# Changing a minibinder against the RimM PRC barrel

The target, the PRC barrel domain of ribosome maturation factor RimM from Syntrophobacter fumaroxidans: EGEYYHYRLIGLDIVTLDGESLGVLRKIIETGGNDVYVAEREGREILIPAIEDVIREIDLERKRMVVDLPEGL

The starting 79-residue binder: SRERRFQRRGKEGIAEFFQLLLYEYAGKLSVSSKEFTELFEKYLKAKREGDEKAMEEVRKKLSPKDARFLESMVDMVLQ

Modelled complex:
Amino acid sequence: EGEYYHYRLIGLDIVTLDGESLGVLRKIIETGGNDVYVAEREGREILIPAIEDVIREIDLERKRMVVDLPEGL
Amino acid sequence: SRERRFQRRGKEGIAEFFQLLLYEYAGKLSVSSKEFTELFEKYLKAKREGDEKAMEEVRKKLSPKDARFLESMVDMVLQ
């Protein structure tokens, strides 16, 4: 499932808890530790660590991933 | 549950990681965000292979500040 789970994540809209879109998940970087999701919006890329404290919800039906940005952002 | 414990370590490091990443994407990087991502991947590969020369080549393509950010990000996710 992990192999197929990754390709099902490509294309999800990544949003913050505040509702701000960080872009669409374009790539997953496998590190041997925590994976890194690469979100793209308007030609810019944002690296998001795939850690439980950061990844709050994955909704494959709505094609949305909710992430928790740290305080002060 | 093992994944949860692994994923919860370094809460303060996670916060600093996001802050630094978003700050650098706000136009402070010496290279484009796409090039930074490519350099991040190259550095990860080189580090996993123990290729110190390739790691140095990546660092040299960045300002000293950006190279330190890249190394910190890599170390954080590799844990």

The binder's first helix covered a hydrophobic target patch including Leu47, Pro49, Val54, Leu69 and Leu73. Its second crossed the target strands bearing Lys27, Ile29, Val36 and Glu45, while its fourth reached target Thr31 and Asn34. All structures and binding effects here were computed, not measured.

## Trial 1

The changes were p.Leu22Arg and p.Val77Ala. Binder Leu22 had touched target Leu69 and Leu73, and Val77 target Thr31, Asn34 and Val36. The pair was predicted to enhance affinity greatly and gave the new working design. Arg22 kept only Leu73, while Ala77 left Val36 and added a backbone hydrogen bond to Thr31. Its smaller side chain may have let the backbone settle closer, though neither change was isolated.

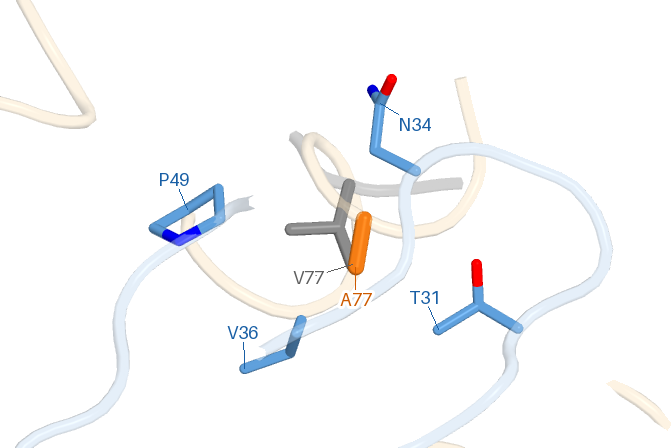
Binder p.Val77Ala (old side chain gray, new orange) beside target Thr31, Asn34, Val36 and Pro49 (blue). The close-ups each come from a single predicted structure, whose polar contacts are dashed; the discussion ignores those that don't recur across predictions.

## Trial 2

Next came p.Phe6Tyr, p.Arg8Val and p.Phe40Ile. Binder Phe6 had nestled around target Ile51 and Ile55, Arg8 had grazed target Glu52, and Phe40 had covered target Ile29, Val36 and Leu47. The variant was predicted to associate far less readily than the working design. No reliable pose emerged, so disrupted aromatic packing is only a guess.

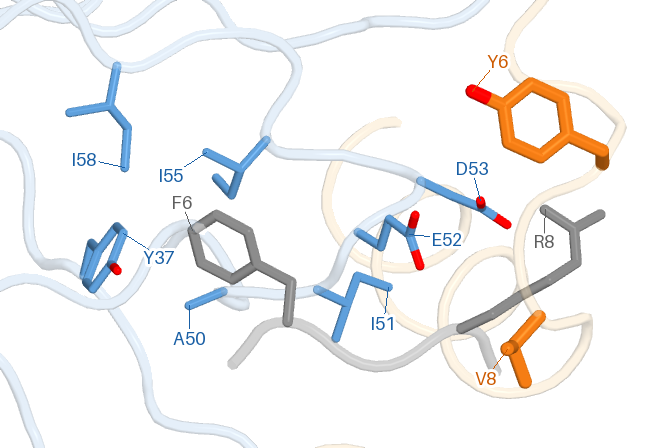
Changes p.Phe6Tyr and p.Arg8Val, overlaid on the earlier pose, near target Ile51, Glu52 and Asp53.

## Trial 3

Here p.Arg8Val accompanied p.Glu41Asp. Binder Arg8 had brushed target Glu52 and Asp53, while Glu41 had formed a salt bridge with target Lys27. The variant was modelled as strongly affinity-lowering and could not be placed confidently. Aspartate keeps the charge but may have lacked the reach.

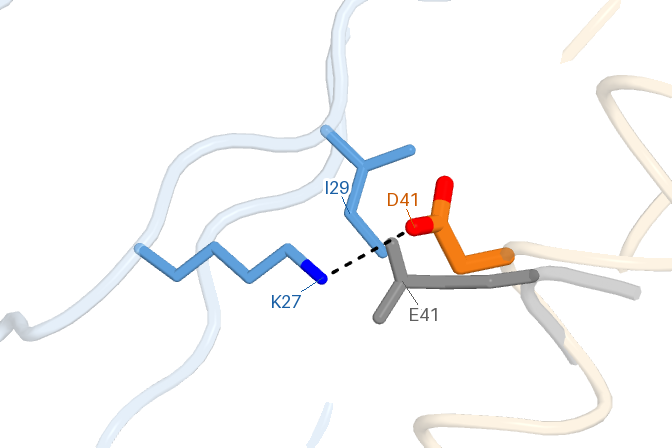
Change p.Glu41Asp beside target Lys27 and Ile29.

## Trial 4

This trial paired p.Glu24Asp with p.Glu41Arg. Binder Glu24 had hydrogen-bonded to the target's Leu47 backbone, and Glu41 had paired with target Lys27. The result was a large computed loss in affinity. The pose shifted, Asp24 lost steady contact, and Arg41 put positive charge beside Lys27, probably replacing attraction with repulsion.

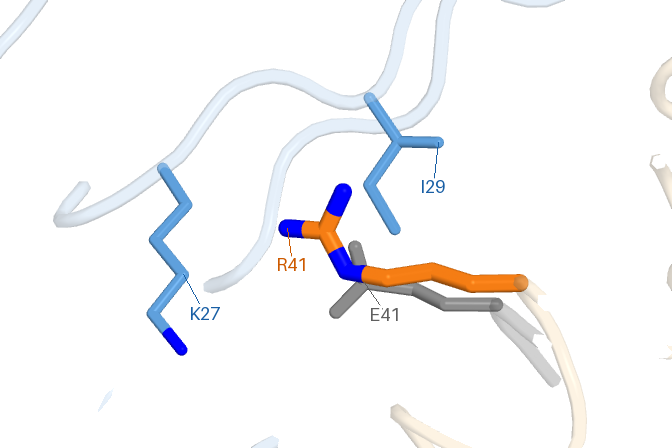
Change p.Glu41Arg beside target Lys27 and Ile29.

## Trial 5

The changes were p.Phe17Arg and p.Ala77Leu. Binder Phe17 had rested on target Pro49 and Val54, and Ala77 had hydrogen-bonded to target Thr31 and Asn34. Predicted recognition was poorer. In a shifted pose, Arg17 found no steady partner, and Leu77 traded Thr31 for target Val36 and Pro49. Charge on a hydrophobic patch or extra bulk could have been responsible.

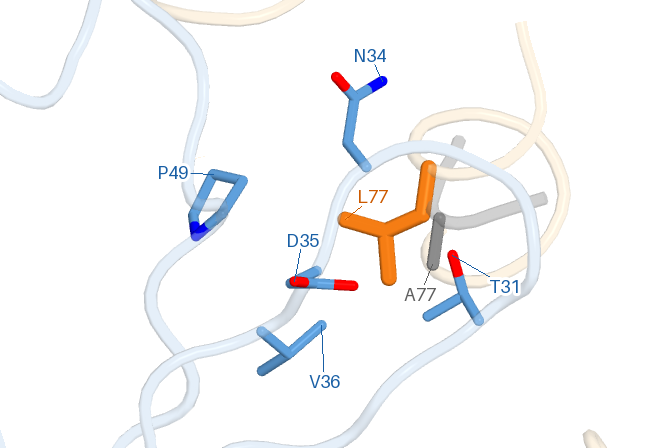
Change p.Ala77Leu among target Thr31, Asn34, Val36 and Pro49.

## Trial 6

Next came p.Phe17Trp and p.Arg48Lys. Binder Phe17 had contacted target Pro49 and Val54, while Arg48 had skimmed target Glu30 and Thr31. The variant was predicted to outperform the working design and replaced it. Trp17 kept Pro49, Lys48 hydrogen-bonded to the Thr31 backbone, and binder Lys34 gained a salt bridge with target Glu40. These polar additions may have helped.

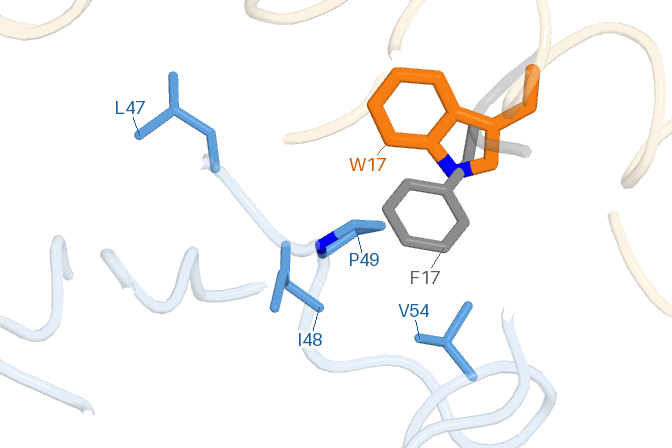
Change p.Phe17Trp near target Leu47, Pro49 and Val54.

## Trial 7

Here p.Leu21Tyr accompanied p.Ala77Leu. Binder Leu21 had touched target Ile46, and Ala77's backbone had bonded to target Thr31 and Asn34. The pair reduced modelled affinity. Tyr21 added contacts with target Leu47 and Leu69, but Leu77 lost both hydrogen bonds. As in trial 5, binder Met76 also lost its bond to Asn34, suggesting that leucine disturbed the local backbone fit.

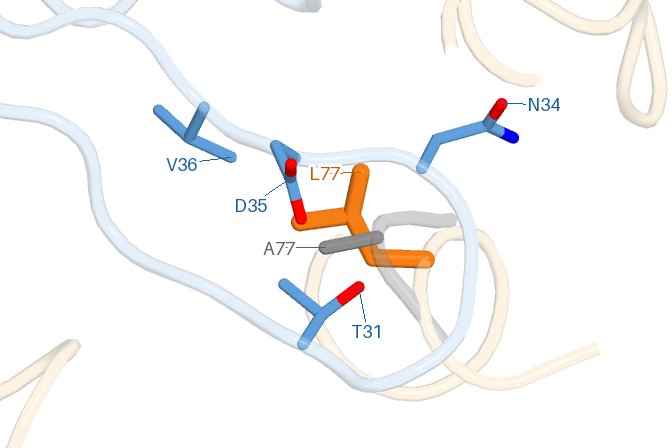
Change p.Ala77Leu beside target Thr31, Asn34 and Val36.

## Trial 8

This trial combined p.Glu3Asp, p.Thr37Tyr and p.Phe40Leu. Binder Glu3 had lacked a steady partner, Thr37 had hydrogen-bonded to target Glu45, and Phe40 had covered target Ile29, Val36 and Leu47. The variant was expected to associate much less readily. Its placement was uncertain, but reshaping two neighbouring side chains may have spoiled the second helix's fit.

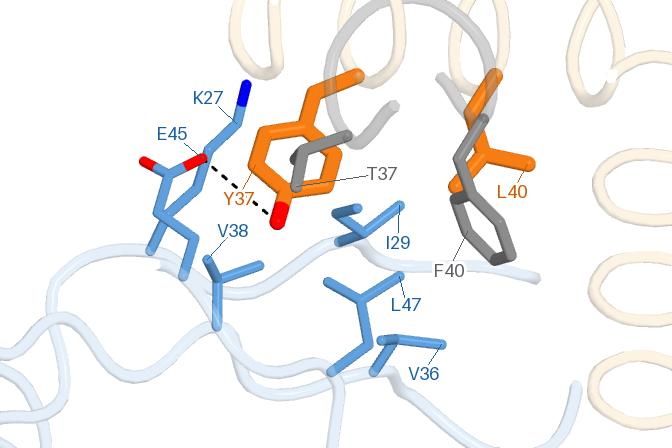
Changes p.Thr37Tyr and p.Phe40Leu near target Ile29, Val36, Glu45 and Leu47.

## Trial 9

The changes were p.Trp17Phe and p.Ala26His. Binder Trp17 had leaned on target Pro49, while Ala26 had made no lasting contact. The variant was modelled as affinity-preserving and was not kept. Phe17 touched target Pro49, Ile51 and Val54, and His26 grazed target Arg44 and Leu73. Either aromatic apparently suited position 17.

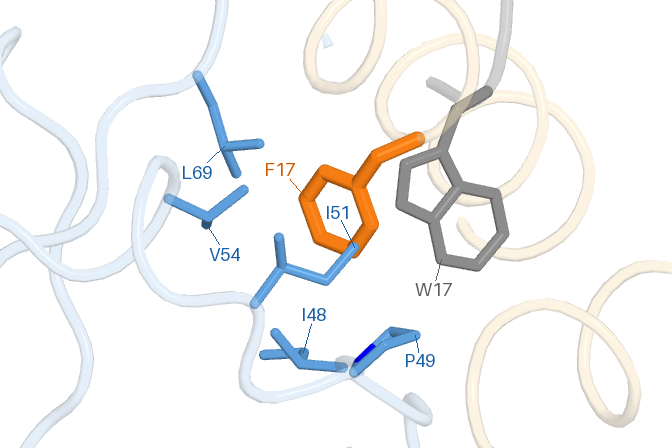
Change p.Trp17Phe near target Pro49, Ile51 and Val54.

## Trial 10

Next came p.Gln7Lys, p.Phe18Tyr and p.Thr37Tyr. Binder Gln7 had brushed target Glu52, Phe18 had covered target Val54, Leu69 and Pro70, and Thr37 had met target Val38, Glu45 and Leu47. Computed affinity fell sharply. Lys7 gained a backbone hydrogen bond with Glu52, but Tyr18 exchanged Val54 for target Leu73, and Tyr37 lost Val38 and the Glu45 hydrogen bond. A hydroxyl in a hydrophobic patch, or bulk at 37, could explain this.

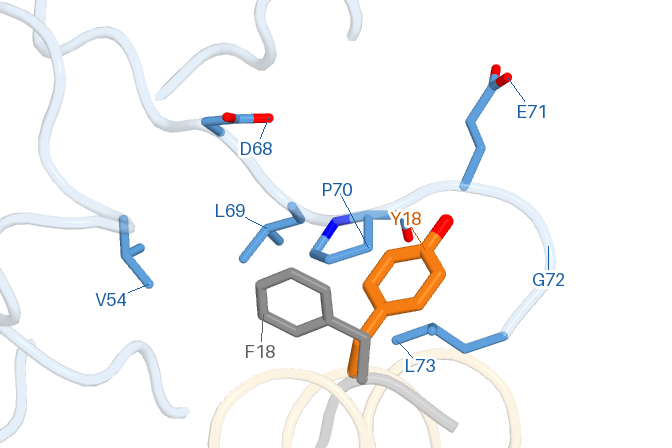
Change p.Phe18Tyr among target Val54, Leu69, Pro70 and Leu73.

## Trial 11

This trial combined p.Arg22Glu, p.Tyr25Ala and p.Lys48Arg. Binder Arg22 had skimmed target Glu71 and Gly72, Tyr25 had rested on target Ile46, and Lys48 had bonded to target Thr31. Predicted recognition was far better, making this the working design. Glu22 met target Pro70, Ala25 met target Leu73, and Arg48 only grazed Thr31. Binder Arg8, Lys11 and Glu24 gained salt bridges with target Glu52, Asp53 and Arg44, respectively. Together, the changes may have seated the first helix better.

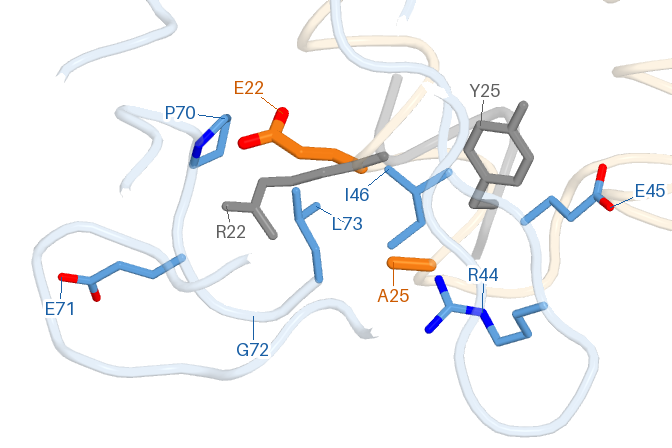
Changes p.Tyr25Ala and p.Arg22Glu near target Arg44, Ile46, Pro70 and Leu73.

## Trial 12

The changes were p.Ile14Gln, p.Leu21Ile and p.Glu24Arg. Binder Ile14 had touched target Ile51, Leu21 target Leu69 and Leu73, and Glu24 target Arg44. The set greatly reduced predicted affinity. Gln14 scarcely reached Ile51, Ile21 lost Leu73, and Arg24 exchanged the salt bridge for contacts with target Glu45 and Ile46. Thinner packing and charge reversal may both have contributed.

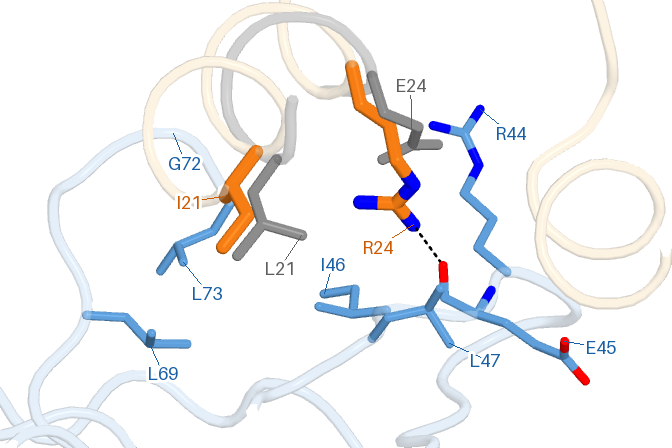
Changes p.Leu21Ile and p.Glu24Arg near target Arg44, Glu45, Leu69 and Leu73.

## Trial 13

Here p.Arg5Pro accompanied p.Leu44Lys. Binder Arg5 had brushed target Glu1 and Gly2, while Leu44 had lain against target Thr31. The variant was predicted to associate far less readily. Without a dependable pose, contacts could not separate proline's backbone restriction from lysine's added charge.

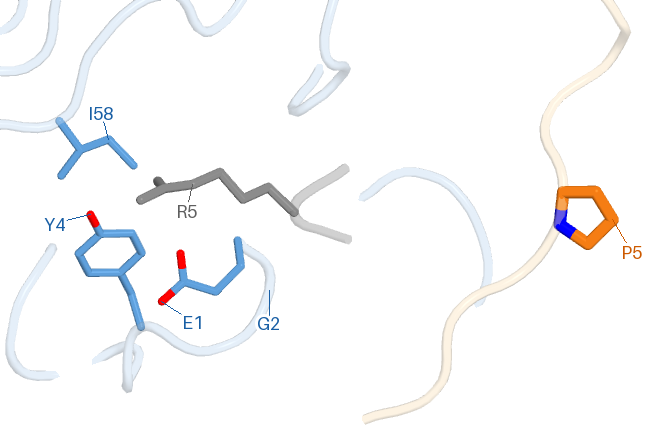
Change p.Arg5Pro, overlaid on the earlier pose, near target Glu1, Gly2 and Tyr4.

## Trial 14

Next came p.Arg4Tyr, p.Ile14Trp and p.Trp17Ile. Binder Arg4 had grazed target Gly2 and Glu3, Ile14 had touched target Ile51, and Trp17 had spanned target Val36, Leu47 and Pro49. The variant was modelled as strongly affinity-lowering. Binder Tyr4 reached target Tyr5 and Leu9, and Trp14 added target Asn34 and Pro49, but Ile17 merely brushed Pro49. Losing the ring at 17 may have outweighed those additions.

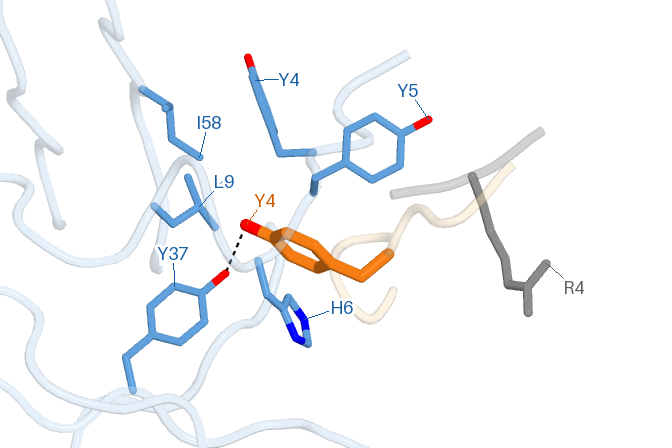
Change p.Arg4Tyr, with the old binder overlaid on the new pose, near target Tyr5 and Leu9.

## Trial 15

This trial paired p.Arg4Tyr with p.Gln7His. Binder Arg4 had skimmed target Gly2 and Glu3, and Gln7 the target loops around Asn34 and Ile51. Computed affinity was essentially unchanged, and the working design stayed. Binder Tyr4 had no steady partner and His7 remained peripheral, suggesting that neither position contributed much.

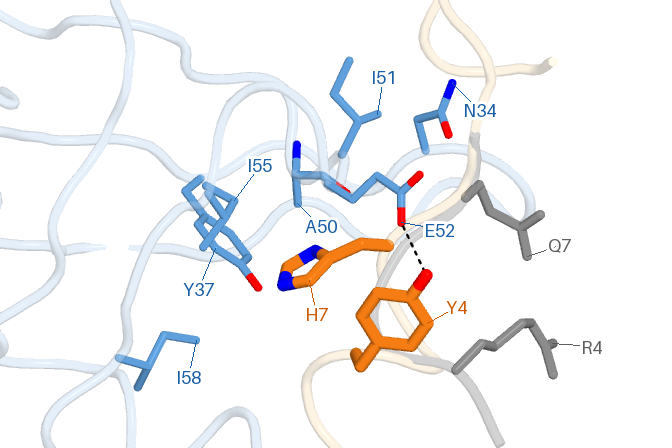
Changes p.Gln7His and p.Arg4Tyr with target Asn34, Ala50, Ile51 and Glu52.

## Trial 16

The changes were p.Glu41Asn and p.Leu78Phe. Binder Glu41 had engaged target Lys27 and Ile29, while Leu78 had grazed target Thr31 and Gly33. Predicted recognition was far poorer. Phe78 stayed marginal, and neutral Asn41 kept only Ile29. Binder Arg8 and Lys11 also lost their salt bridges, so weaker charge pairing was a likely cause.

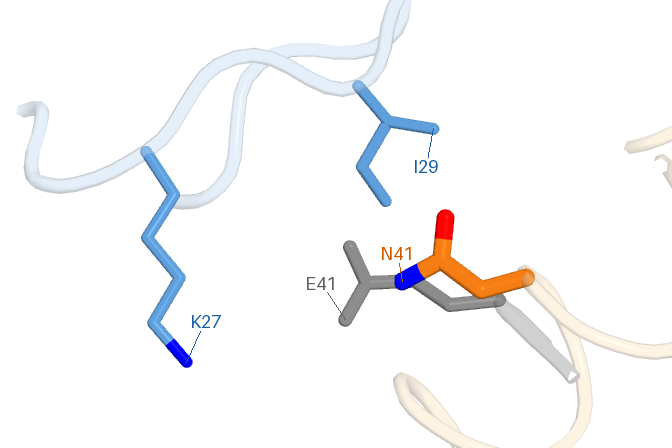
Change p.Glu41Asn beside target Lys27 and Ile29.

## Trial 17

Here p.Glu22Ile accompanied p.Glu41Asp. Binder Glu22 had touched target Pro70, and Glu41 had paired with target Lys27. The variant was predicted to underperform the working design by a wide margin. No trustworthy pose emerged, though the echo of trial 3 suggested that aspartate was too short.

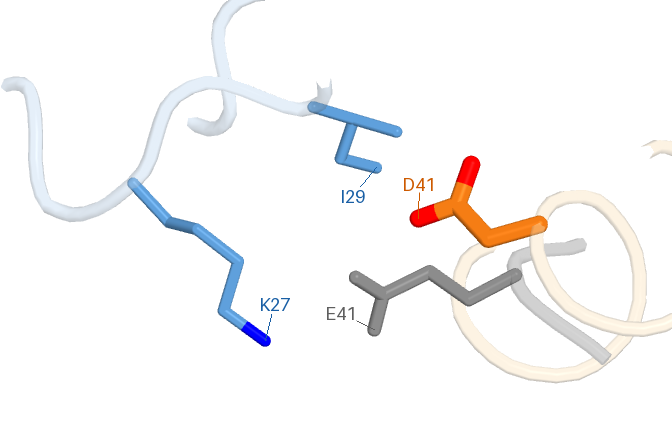
Change p.Glu41Asp, overlaid on the earlier pose, beside target Lys27 and Ile29.

## What the predictions favor

The best design came from trial 11: SRERRFQRRGKEGIAEWFQLLEYEAAGKLSVSSKEFTELFEKYLKAKREGDEKAMEEVRKKLSPKDARFLESMVDMALQ

It carried p.Phe17Trp, p.Leu22Glu, p.Tyr25Ala and p.Val77Ala, with position 48 back to arginine, and was predicted to bind far better than the start.

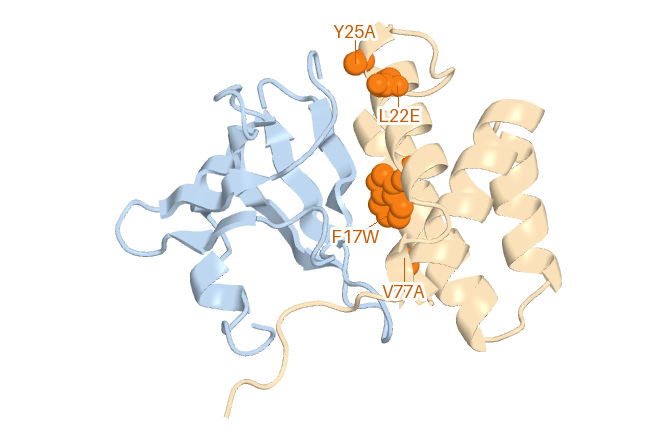
The final complex, with the target pale blue, the binder pale orange and changed side chains as orange spheres.

The predictions favor a hydrophobic centre: an aromatic at binder position 17 over target Pro49, Phe18 and Leu21 against target Leu69, Phe6 and Ile14 on target Ile51, and Phe40 across target Ile29, Val36 and Leu47. Compact side chains suit binder positions 25, 37 and 77. Around that centre, they favor complementary charges, especially binder Glu41 facing target Lys27, alongside binder Glu24, Arg8, Lys11 and Lys34 facing target Arg44, Glu52, Asp53 and Glu40.

Because changes always came in groups, these preferences remain inferences. The predictions argue most consistently against shortening, neutralizing or reversing binder Glu41, putting leucine at 77 or tyrosine at 37, and removing the aromatic ring at 17 or 40.